# Mutations in an antibody Fv modelled against an Oceanospirillales SCP2 domain

The target was an SCP2 domain-containing protein from Oceanospirillales.

Target sequence: MKFRLLLIGLGFLMKRASSNNPAFIKKLEGKDMSFEISSDDGVCRAFRVKDNKVSSSGGQAKDPEFCLRFNTAEEGFKALTAKNAQLAFMKGIQDKTIRVEGNPMSLMWFQGIAGMVVPKKKKKKKKEAA

Starting Fv, with the heavy (H:) and light (L:) chains each numbered sequentially: VH: EVQLQESGPSLVKPSQTLSLTCSVTGDSDFFKLWSWIRKFPGNKLEYMGYIFLGVITNYHPSLKSRISITRDTSKNQYYLQLNSVTTEDTATYYCAREPENYWGQGTSVTVSS VL: DIVLTQSPATLSVTPGDSVSLSCRASQSVGLDLHWYQQKSHESPRLLIKYAKELESGIPSRFSGSGSGTDFTLSINSVETEDFGMYFCQQIKSELLTFGGGTKLEIK

All structures and outcomes described here were computed, and none was measured.

## Trial 1: H:F30I, H:F31Y and L:I91Y

The combination of H:F30I and H:F31Y in CDR-H1 with L:I91Y in CDR-L3 was predicted to be damaging. H:F30 had rested against target M90, whereas isoleucine lay against Q86, keeping the backbone hydrogen bond to that residue. Tyrosine at H:31 retained the contacts with target Q86, F89 and Q111 but lost L107. L:Y91 only grazed target M105, which isoleucine had packed against. Poorer hydrophobic packing probably contributed, although no single mutation could be blamed. The starting design remained the template, the best design so far and the basis of the next trial.

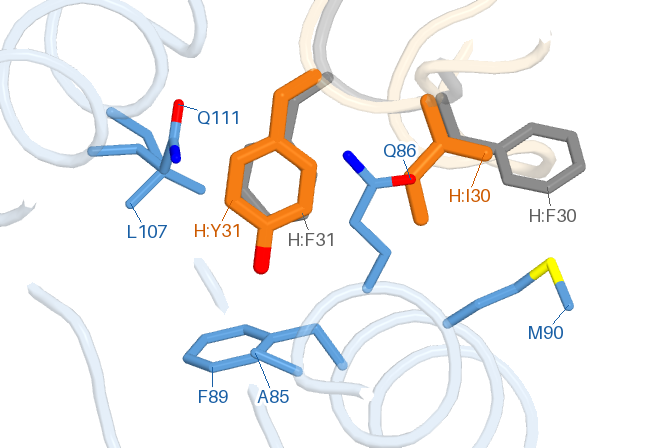
H:F31Y and H:F30I are shown with target Q86, F89, M90, L107 and Q111, with old side chains in gray, new ones in orange and target residues in blue. Throughout, dashed lines are the polar contacts of just the one model drawn; a bond that most other predictions lack is treated as absent in the text.

## Trial 2: H:F31I, H:L33Y and H:P99L

H:F31I and H:L33Y in CDR-H1, together with H:P99L in CDR-H3, were predicted to be severely damaging. In the template, H:F31 lay against target Q86, F89, L107 and Q111, H:L33 against M105 and M108, and H:P99 against M108. The variant could not be placed reliably, so its contacts were unknown. Reshaping several side chains at once may have spoiled the fit to this largely nonpolar, helical surface. The mutations were discarded.

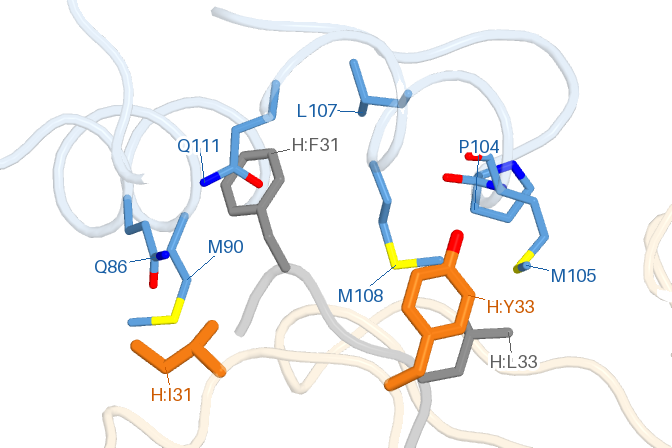
H:F31I and H:L33Y are shown near target Q86, M105, L107 and M108, with the variant laid onto the template's pose.

## Trial 3: H:Y50I

H:Y50I in CDR-H2 was predicted to be highly damaging on its own. The tyrosine had lain against target P104, and with isoleucine no dependable binding pose emerged. Aromatic rings stack well on proline, and a shorter, branched side chain probably could not supply that flat surface. The template kept H:Y50.

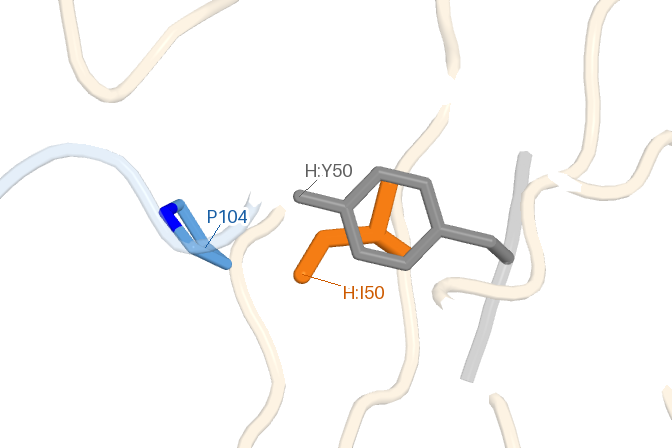
H:Y50I is shown beside target P104.

## Trial 4: H:L33W, L:D32A and L:E53N

Combining H:L33W with L:D32A in CDR-L1 and L:E53N in CDR-L2 was also predicted to be severely damaging. L:D32 had formed a salt bridge with target K31, and L:E53 another with K26, though it also lay near the like-charged E29. Neither replacement carried a charge, and tryptophan added bulk where leucine had met target M105 and M108. Either effect could have mattered, but the variant's position was too uncertain to tell. None of the mutations was kept.

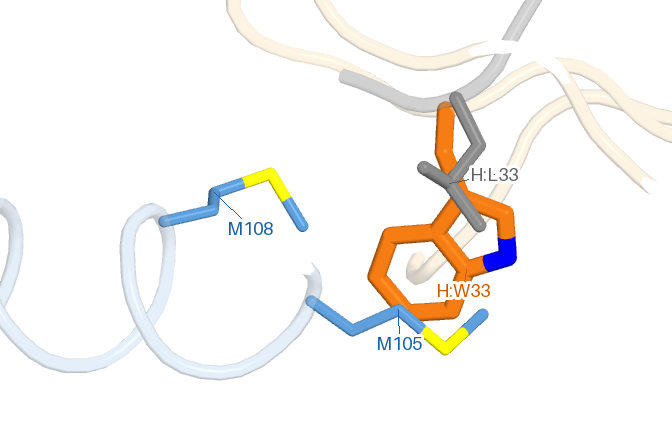
H:L33W is shown with target M105 and M108.

## Trial 5: H:F30Y

H:F30Y was predicted to be tolerated, with no clear gain or loss. Like phenylalanine, tyrosine rested against target M90 and made the backbone hydrogen bond to Q86. The shared ring apparently did the work, and the hydroxyl found no partner on the target. The template retained H:F30.

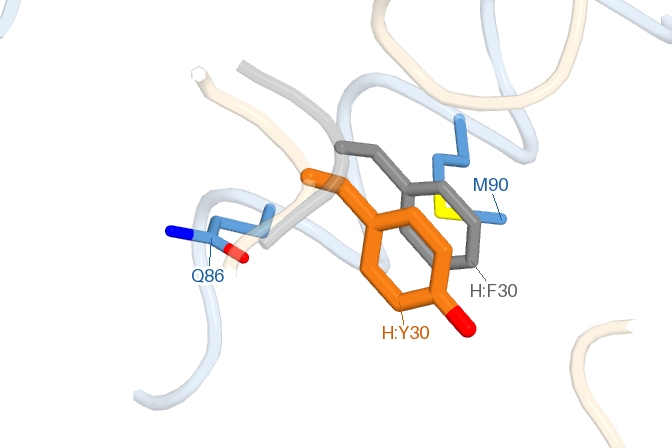
H:F30Y is shown with target Q86 and M90.

## Trial 6: L:D32E

The predicted effect of L:D32E was neutral. Glutamate preserved the salt bridge with target K31, suggesting that the flexible lysine could pair with an acid of either length. Aspartate stayed in the template.

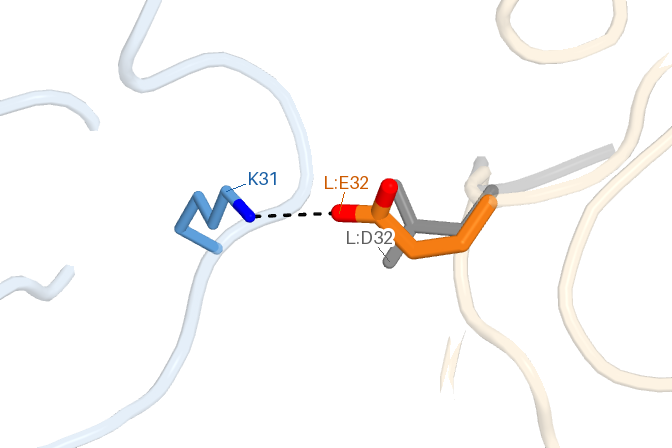
L:D32E is shown beside target K31.

## Trial 7: H:F31T, H:L33W and H:F52H

H:F31T, H:L33W and the CDR-H2 mutation H:F52H were together predicted to be strongly damaging. H:F52 had covered target P104, L107 and M108, adjoining the surfaces met by H:F31 and H:L33. No trustworthy pose was obtained for the variant. Exchanging both phenylalanines for smaller, more polar residues while enlarging H:33 plausibly disrupted this hydrophobic patch, but the effects could not be separated. The template was unchanged.

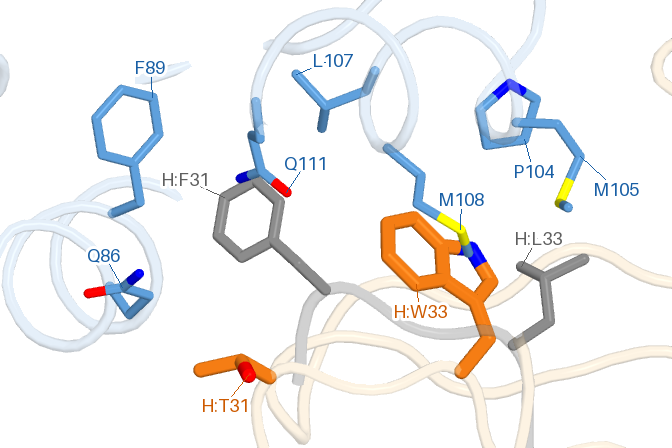
H:F31T and H:L33W are shown near target Q86, F89, M105, L107 and M108.

## Trial 8: H:V55Q

H:V55Q in CDR-H2 was predicted to be advantageous. Valine had contacted target I93 and Q94, whereas glutamine contacted only I93 and formed no new hydrogen bond with the target. The contacts therefore did not explain the gain. H:Q55 was carried forward in the new template.

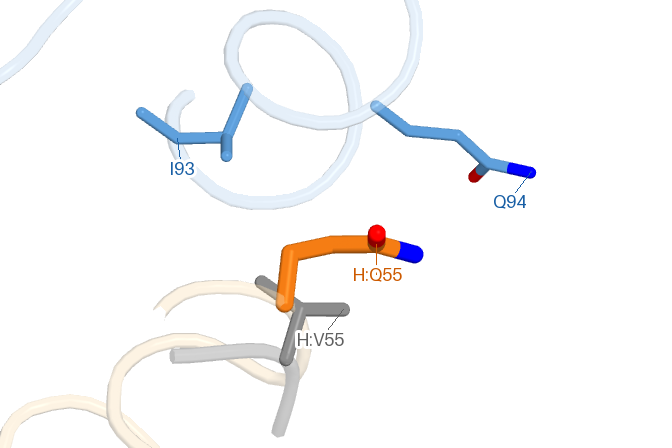
H:V55Q is shown with target I93 and Q94.

## Trial 9: H:D29Y, H:F31N and L:L96R

A strongly damaging effect was predicted for H:D29Y and H:F31N in CDR-H1 combined with L:L96R in CDR-L3. Tyrosine at H:29 lost the aspartate's hydrogen bond to target Q86 and scarcely reached that residue. H:F31 had lain against target Q86 and Q111 in this template; asparagine stayed against Q86 and hydrogen-bonded to Q111. Arginine at L:96, like leucine, only brushed target M105, and the neighbouring L:I91 lost its packing against that methionine. The new hydrogen bond evidently did not offset the other changes, and the variant was set aside.

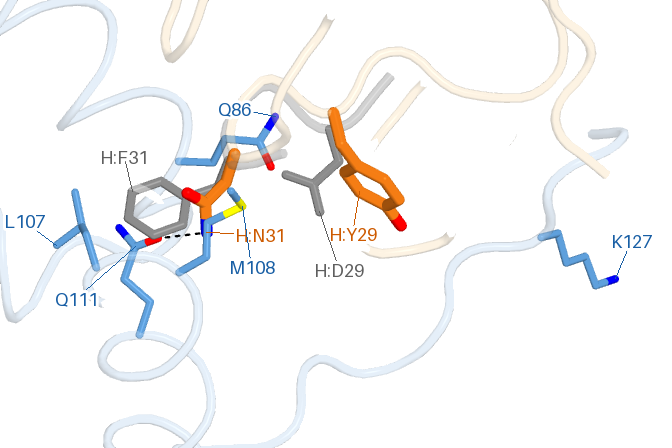
H:F31N and H:D29Y are shown near target Q86, L107, M108 and Q111.

## Trial 10: L:L31I, L:S93T and L:L96Y

L:L31I in CDR-L1, with L:S93T and L:L96Y in CDR-L3, was predicted to be advantageous. Contact at L:31 shifted from target E29 and G30 to G30 and K31, while L:93 remained marginal to target N103. Where L:L96 had hardly met M105, tyrosine packed against both N103 and M105 and hydrogen-bonded to N103.

In the heavy chain, H:L33 gained contact with target P104 and H:E98 with M105, and H:F30 traded its backbone hydrogen bond to Q86 for packing against it. The tyrosine was the likeliest source of the gain, though it was not tested alone against leucine. All three mutations entered the template.

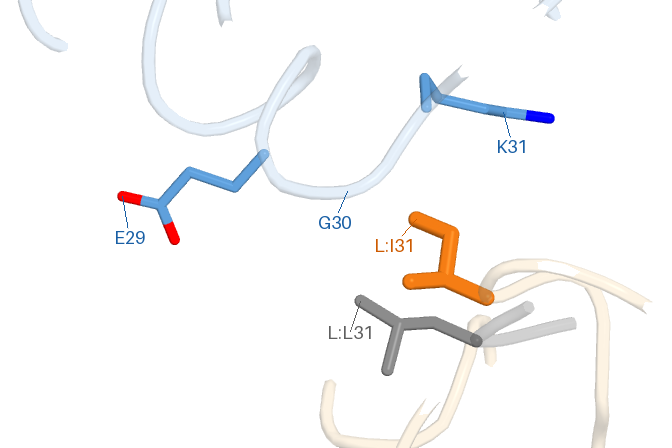
L:L31I is shown with target E29, G30 and K31.

## Trial 11: L:D32I

L:D32I was predicted to be severely damaging. Aspartate had paired with target K31 while sitting near the like-charged E65. Isoleucine lost the salt bridge and only skimmed E65, and H:P99 gained contact with target M105. As glutamate had been tolerated here, the charge pair probably outweighed any repulsion from E65. L:D32 was retained.

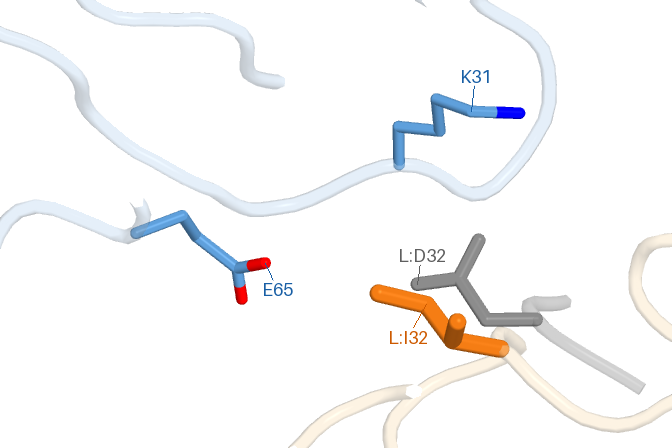
L:D32I is shown with target K31 and E65.

## Trial 12: H:K32F, H:Y50H and L:D32K

For H:K32F in CDR-H1 together with H:Y50H and L:D32K, the prediction was again highly damaging. H:K32 had made only glancing contact with target M108, but the other mutations replaced the tyrosine against P104 and reversed the charge facing K31. The variant had no reliable pose. Both H:50 and L:32 had been sensitive to single mutations, so either could have accounted for the loss. The template stood.

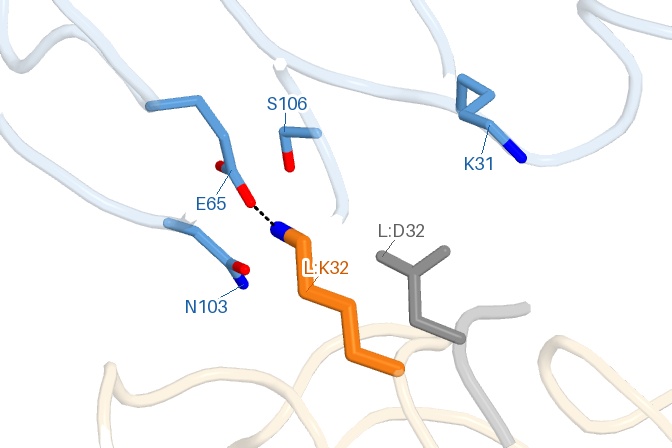
L:D32K is shown near target K31, E65 and N103.

## Trial 13: L:Y96R

L:Y96R alone was predicted to be strongly damaging. Arginine lost the tyrosine's hydrogen bond and packing with target N103 and made only faint contact with M105. The salt bridge from L:D32 to target K31 and the backbone hydrogen bond from L:K92 to N103 also disappeared. This suggested that tyrosine helped seat the light chain, and that a flexible cation suited the uncharged site poorly. L:Y96 stayed in the template.

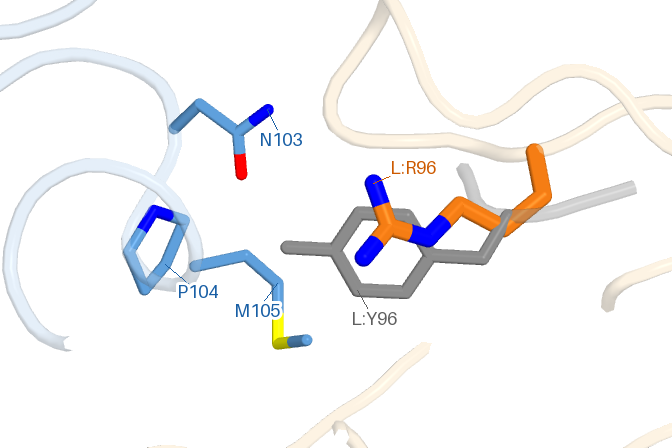
L:Y96R is shown with target N103, P104 and M105.

## Trial 14: L:G30S

L:G30S in CDR-L1 was predicted to be advantageous. Glycine had made no consistent contact, whereas serine lay against target K31 and D32, and L:E94 regained a hydrogen bond to the backbone of target N103. The small polar side chain may have filled a gap beside this charged target loop or steadied CDR-L1. The mutation was kept.

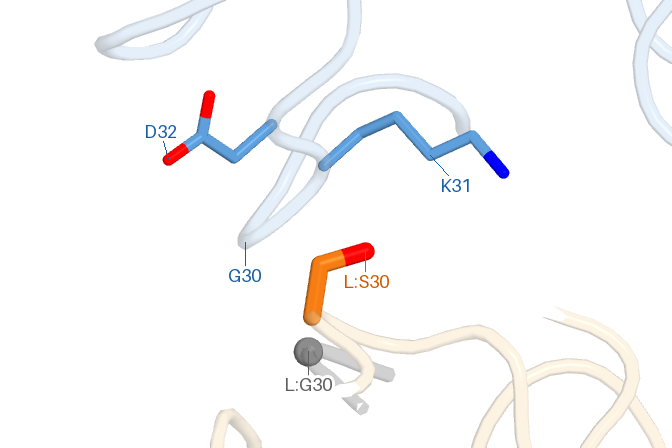
L:G30S is shown with target G30, K31 and D32.

## Final design

The best design carried H:V55Q, L:G30S, L:L31I, L:S93T and L:L96Y. It was predicted to be far better than the starting Fv, and its interface was modelled with confidence.

Final Fv: VH: EVQLQESGPSLVKPSQTLSLTCSVTGDSDFFKLWSWIRKFPGNKLEYMGYIFLGQITNYHPSLKSRISITRDTSKNQYYLQLNSVTTEDTATYYCAREPENYWGQGTSVTVSS VL: DIVLTQSPATLSVTPGDSVSLSCRASQSVSIDLHWYQQKSHESPRLLIKYAKELESGIPSRFSGSGSGTDFTLSINSVETEDFGMYFCQQIKTELYTFGGGTKLEIK

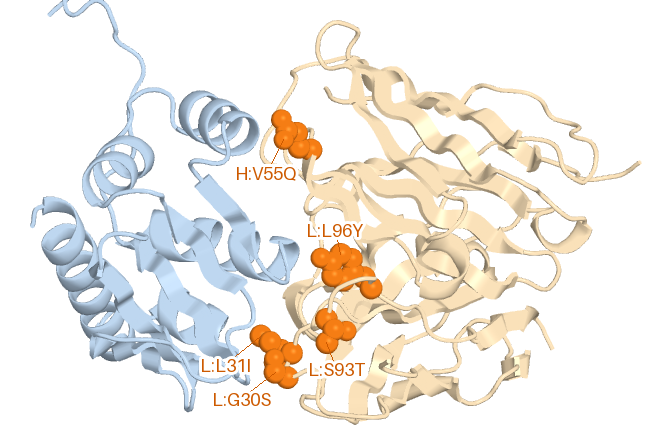
The whole final complex is shown with the target in pale blue, the binder in pale orange and the side chains that differ from the start as orange spheres.

## What the predictions favored

On the target's helical surface, the predictions favored aromatic and aliphatic side chains. H:Y50 and H:F52 met P104, with H:F52 also reaching L107. H:F31 met F89, H:L53 met I93, and H:L33, H:P99 and L:I91 shared M105 and M108. Either phenylalanine or tyrosine served at H:30 against M90, and glutamine was preferred to valine at H:55.

At the target's loops, the predictions favored tyrosine at L:96 against N103 and M105, an acid at L:32 opposite K31, and serine over glycine at L:30. L:I91, L:K92 and L:E94 also hydrogen-bonded to N103. Salt bridges from L:K92 to E65, L:K52 to E29 and L:E53 to K27 completed the final model, though none was tested alone.

The clearest changes to avoid were isoleucine at H:50, loss of the acid at L:32 and arginine at L:96. Every variant that replaced H:F31 or put an aromatic residue at H:33 also fared worse, but always alongside other mutations, so those cautions were less certain.